The target is GX474_08500, a bacterial protein of the UPF0102 family; the sequence here may be just one domain of it.

Target sequence: MPTFVHREESMEGKKRDTLKTGRRGEELAVNYLKSKGFQIFHTNWRAGHKELDIVAGKDGTIHFIEVRSRSRGSIVSPEQTVDRSKQRMVMAAARIYMARYNIRAEARFDVMALVFGPEGTEGSDYELKYIPDAFTLLL

The binder is a nanobody, starting from: QLQLVESGGGLVQAGGSMRLSCAASGTLFPIGMGWHRQAPGKQRELVAKISDNYIDYDDSVKGRFTISRDNTKNTVYLQMNSLKVEDTAVYYCAAAAFTIGLRYYWGQGTQVTVSS

The site on the target takes in the stretch from Gln39 to Trp45, mostly strand, along with Gly60 to Ile62, helical residues including Lys34, Tyr97 and Tyr101, and a loop from Asn102 to Ala105. All structures and outcomes here are computational predictions, not measurements. Each round compares a variant with the reference, the best design so far, which stays the same unless noted.

## Round 1: positions 53 and 99

The binder gets glycine in place of both Asn53 and Thr99. Asn53 hydrogen-bonds to the backbone of target Thr43 and Asn44, while Thr99 pairs backbone to backbone with target Arg104 and Ala105. Predicted binding after these swaps is sharply reduced, and the binder has no reliable placement. Glycine may loosen both loops, though neither swap can be singled out.

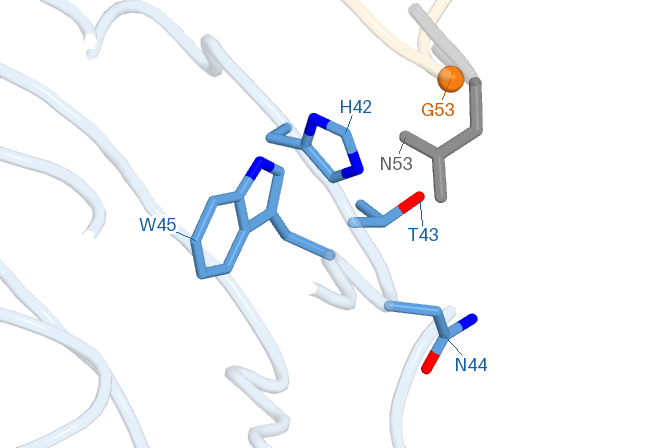
Glycine in place of Asn53 near target Thr43 and Asn44, with the old residue gray, the new orange and the target blue. Throughout, dashed lines are the polar contacts of just the one model drawn; the description keeps to bonds found in a majority of the models.

## Round 2: positions 56 and 101

Tryptophan goes in place of Asp56, which forms a salt bridge with target Lys34, and isoleucine in place of Gly101, which grazes target Gly60 and Ala105. Introducing them is expected to lower binding greatly. No dependable complex emerges; the lost charge pair, the added bulk or both could be responsible.

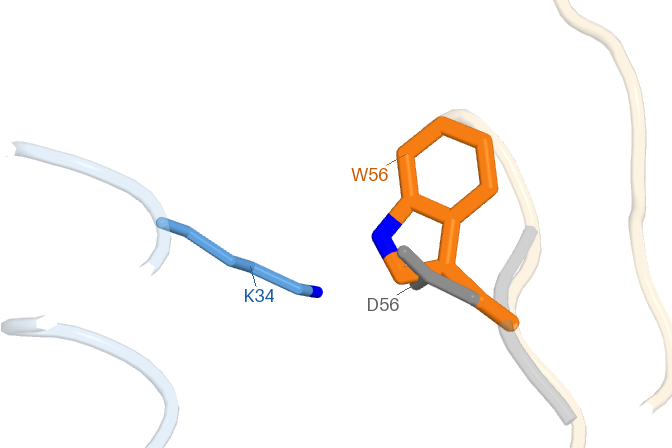
Tryptophan in place of Asp56 beside target Lys34, with the variant overlaid on the reference's pose.

## Round 3: position 98

The swap is glutamine in place of Phe98, a CDR3 residue nestled among target Phe41, Gly57, Gly60, Thr61, Ile62, Ile103 and Ala105. The prediction is severely impaired binding, with the binder's position uncertain. A polar amide probably cannot stand in for a ring in this largely nonpolar pocket.

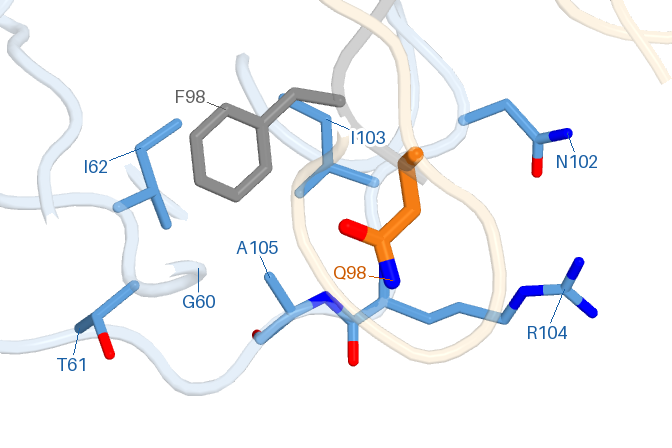
Glutamine in place of Phe98 among target Thr61, Ile62, Ile103 and Ala105.

## Round 4: position 29

CDR1 takes isoleucine in place of Phe29, which rests against target Tyr101. With this swap, predicted binding goes up, and the variant becomes the reference. Ile29 still meets that tyrosine, while binder Leu102 loses contact with target Gln39. The smaller side chain may fit more comfortably, but the contacts do not explain the gain.

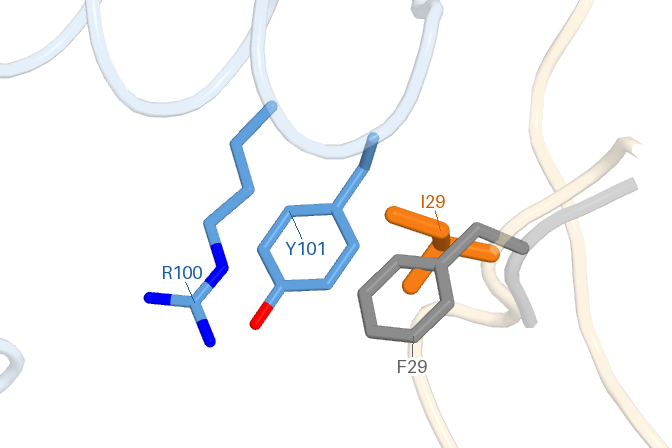
Isoleucine in place of Phe29 beside target Arg100 and Tyr101.

## Round 5: positions 29 and 101

This round puts tyrosine in place of Ile29, which leans on target Tyr101, and alanine in place of Gly101, which brushes target Gly60 and Ala105. Modelled binding afterward is reduced. Tyr29 keeps the contact, and Ala101 only skims Gly60. Binder Tyr54 gains target Phe41, but binder Lys49 loses its hydrogen bond to target Gln39, which may contribute to the decline.

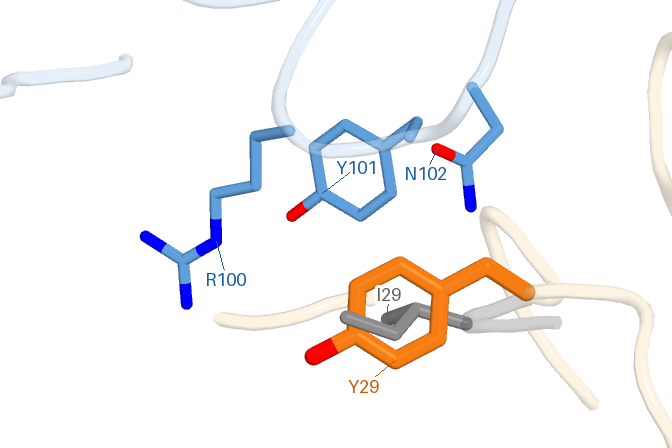
Tyrosine in place of Ile29 near target Arg100, Tyr101 and Asn102.

## Round 6: positions 31 and 52

Leucine goes in place of Ile31, which touches target Phe41 and Tyr101, and histidine in place of Asp52, which hydrogen-bonds to target His42 and Tyr101. Introducing both is predicted to lower binding. Leu31 additionally reaches target Tyr97, but His52 lies against His42 with neither hydrogen bond. That loss may outweigh the extra packing.

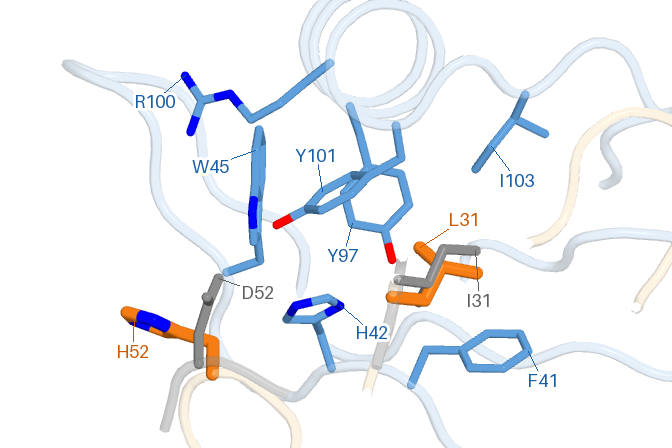
Leucine in place of Ile31 and histidine in place of Asp52, with target Phe41, His42, Tyr97 and Tyr101.

## Round 7: position 52

The binder gets valine in place of Asp52, the hydrogen-bond partner of target His42 and Tyr101. The computed result is greatly impaired binding, without a trustworthy pose. Valine's side chain cannot accept hydrogen bonds, and this lone swap suggests the spot suits a small, acidic residue.

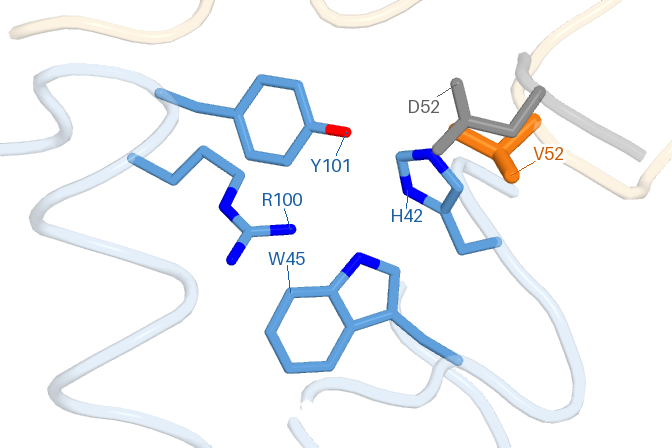
Valine in place of Asp52 near target His42, Arg100 and Tyr101.

## Round 8: positions 30 and 54

The swaps are tyrosine in place of Pro30, which hardly meets target Tyr101, and leucine in place of Tyr54, which lies against target Ile40 and Thr43. If you make both, predicted binding goes down steeply, and the binder cannot be placed reliably. Losing either proline's rigidity or tyrosine's broad ring could be the cause.

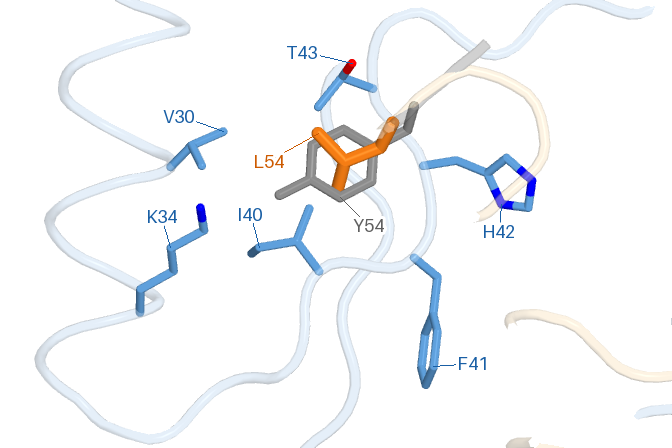
Leucine in place of Tyr54 near target Val30, Ile40 and Thr43.

## Round 9: positions 98 and 101

Tyrosine goes in place of Phe98, in the pocket around target Phe41 and Ile62, and tryptophan in place of Gly101, which grazes target Gly60 and Ala105. Computed binding after the pair is much reduced. Yet Tyr98 keeps the pocket contacts and adds a hydrogen bond to the backbone of target Thr61, while Trp101 just brushes Gly60. The contacts leave the drop unexplained; burying a hydroxyl or replacing a flexible glycine might be costly.

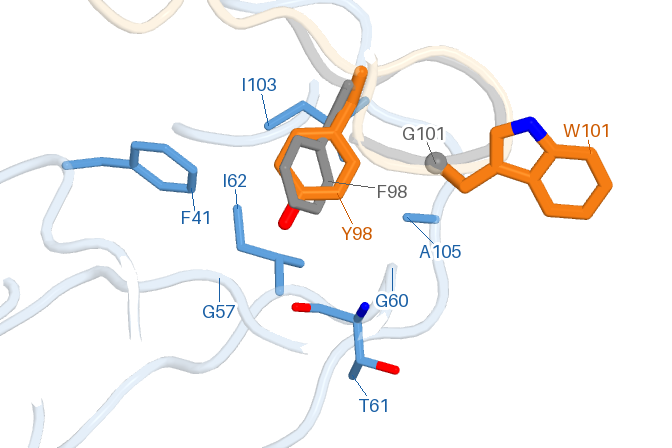
Tyrosine in place of Phe98 and tryptophan in place of Gly101, with target Phe41, Gly60, Thr61 and Ile62.

## Round 10: positions 31 and 32

CDR1 takes methionine in place of Ile31, which contacts target Phe41 and Tyr101, and phenylalanine in place of Gly32, which has no consistent partner. Introducing them is expected to raise binding, and both enter the reference.

Met31 adds target Tyr97 and Ile103, and Phe32 covers target Gln39 and Phe41. Elsewhere, binder Asn53 gains a hydrogen bond from its backbone to target Thr43, and binder Tyr54 and Leu102 reach target Val30 and Gln39, respectively. Binder Asp52 loses its bond to target Tyr101, and binder Phe98 leaves target Ile103. Broader nonpolar coverage plausibly helps, though the credit belongs to the pair.

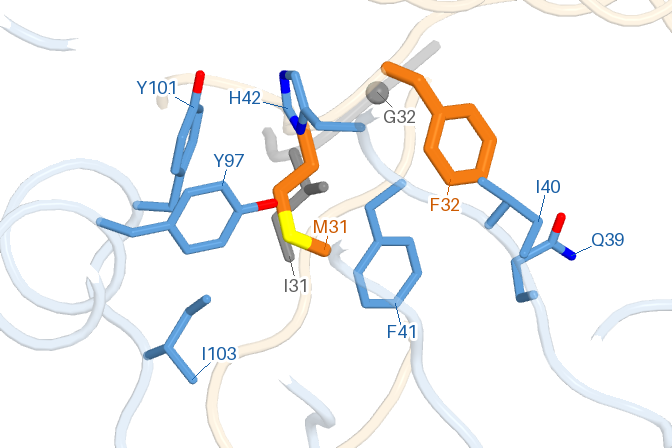
Methionine in place of Ile31 and phenylalanine in place of Gly32, with target Gln39, Phe41, Tyr97 and Tyr101.

## Round 11: positions 31 and 56

Isoleucine returns in place of Met31, which touches target Phe41, Tyr97, Tyr101 and Ile103, and glutamate goes in place of Asp56, the partner of target Lys34. The prediction is improved binding, making this the reference. Ile31 keeps only Phe41 and Tyr101, Glu56 retains the salt bridge, and binder Tyr104 loses a hydrogen bond to target Gln39. The longer acid may reach the lysine more easily, but the contacts show no clear cause.

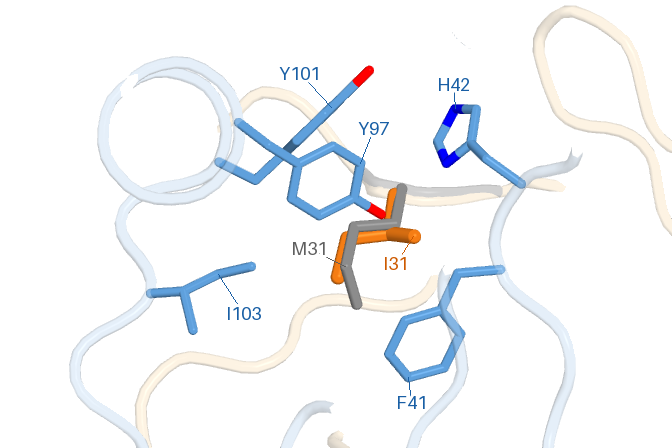
Isoleucine in place of Met31 near target Phe41, Tyr97, Tyr101 and Ile103.

## Round 12: positions 29 and 51

Valine goes in place of Ile29, which rests on target Tyr101, and leucine in place of Ser51, which hydrogen-bonds to the backbone of target Phe41 and touches His42. With both, modelled binding falls a long way. Val29 keeps its contact and gains a backbone hydrogen bond with target Asn102, but Leu51 merely presses against Phe41. Binder Lys49, Asn53 and Tyr54 also lose contacts, suggesting that a bulky residue lacking serine's hydroxyl unsettles CDR2.

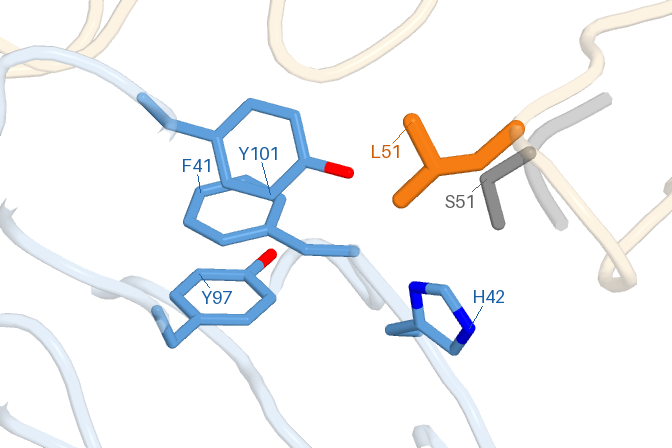
Leucine in place of Ser51 beside target Phe41 and His42.

## Round 13: positions 31 and 99

The binder gets tryptophan in place of Ile31, which sits against target Phe41 and Tyr101, and isoleucine in place of Thr99, whose backbone pairs with target Arg104 and Ala105. Expected binding afterward is drastically reduced, and no convincing complex forms. Tryptophan may be too large, or isoleucine may disturb the pairing.

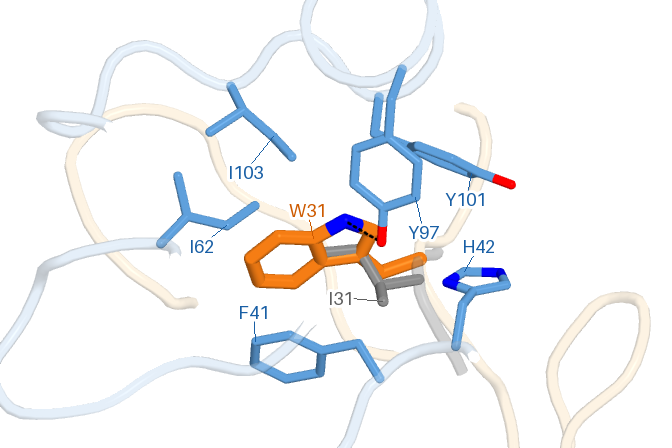
Tryptophan in place of Ile31 among target Phe41, Tyr97 and Tyr101.

## Round 14: positions 32 and 52

Methionine goes in place of Phe32, which touches target Phe41, and phenylalanine in place of Asp52, which touches target His42. Introducing them is predicted to lower binding steeply. Both keep their partners, and Phe52 adds a backbone hydrogen bond to His42. However, binder Lys49 and Asn53 lose hydrogen bonds to the target strand, and binder Ser51 loses His42, so the new ring may displace CDR2.

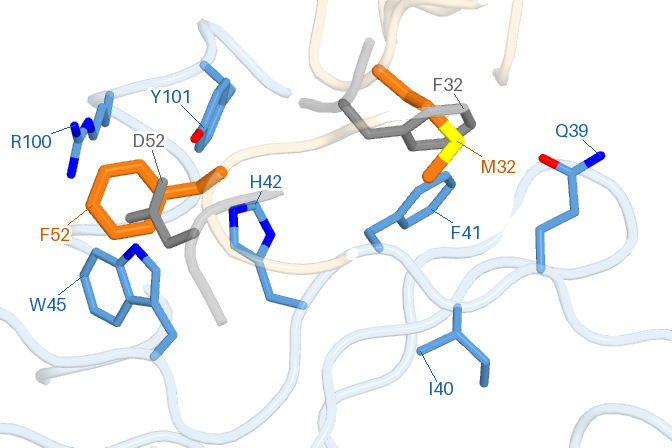
Phenylalanine in place of Asp52 and methionine in place of Phe32, with target Phe41 and His42.

## Round 15: position 56

The swap is tryptophan in place of Glu56, which forms the salt bridge with target Lys34. If you make it, predicted binding goes down. Trp56 scarcely reaches the lysine, so the missing charge pair is the likely reason.

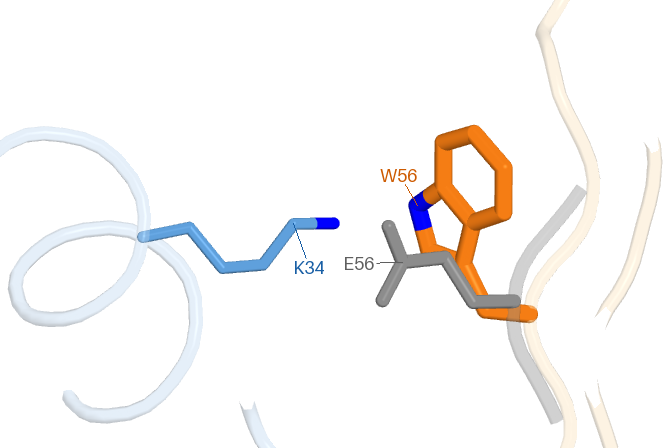
Tryptophan in place of Glu56 beside target Lys34.

## What the target wants

The best design is the round 11 variant, with isoleucine in place of Phe29, phenylalanine in place of Gly32 and glutamate in place of Asp56. Its predicted binding is far better than the start's, and its interface is modelled with confidence.

Final sequence: QLQLVESGGGLVQAGGSMRLSCAASGTLIPIFMGWHRQAPGKQRELVAKISDNYIEYDDSVKGRFTISRDNTKNTVYLQMNSLKVEDTAVYYCAAAAFTIGLRYYWGQGTQVTVSS

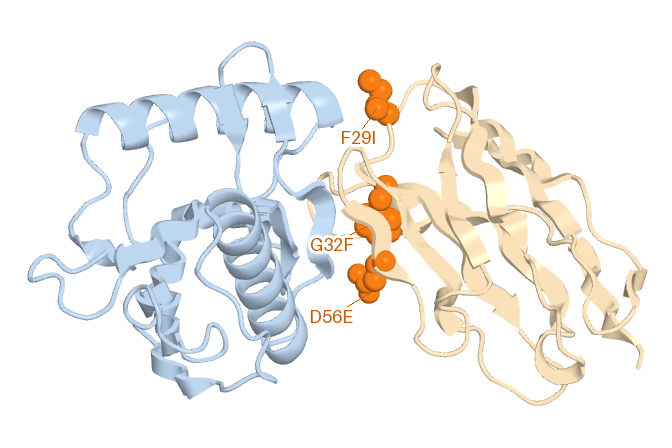
The whole final complex, with the target pale blue, the binder pale orange and side chains that differ from the start as orange spheres.

The predictions favor nonpolar cover around target Phe41 and Tyr101: isoleucine at binder positions 29 and 31, phenylalanine at 32 and 98, and Leu102 alongside. They also favor a polar CDR2 along the target strand, with hydrogen bonds from binder Lys49, Ser51 and Asn53, aspartate at 52, the ring of Tyr54, and an acid at 56 facing target Lys34. Binder Thr99 holds the target loop through backbone pairing.

Single swaps argue against glutamine at 98, valine at 52 and tryptophan at 56. Paired swaps suggest, less firmly, avoiding bulk at 51 and 52, tryptophan at 31, glycine at 53 and 99, and larger residues in place of binder Gly101. Extra contacts alone do not ensure better predicted binding, especially when hydrogen bonds to the strand are lost in exchange.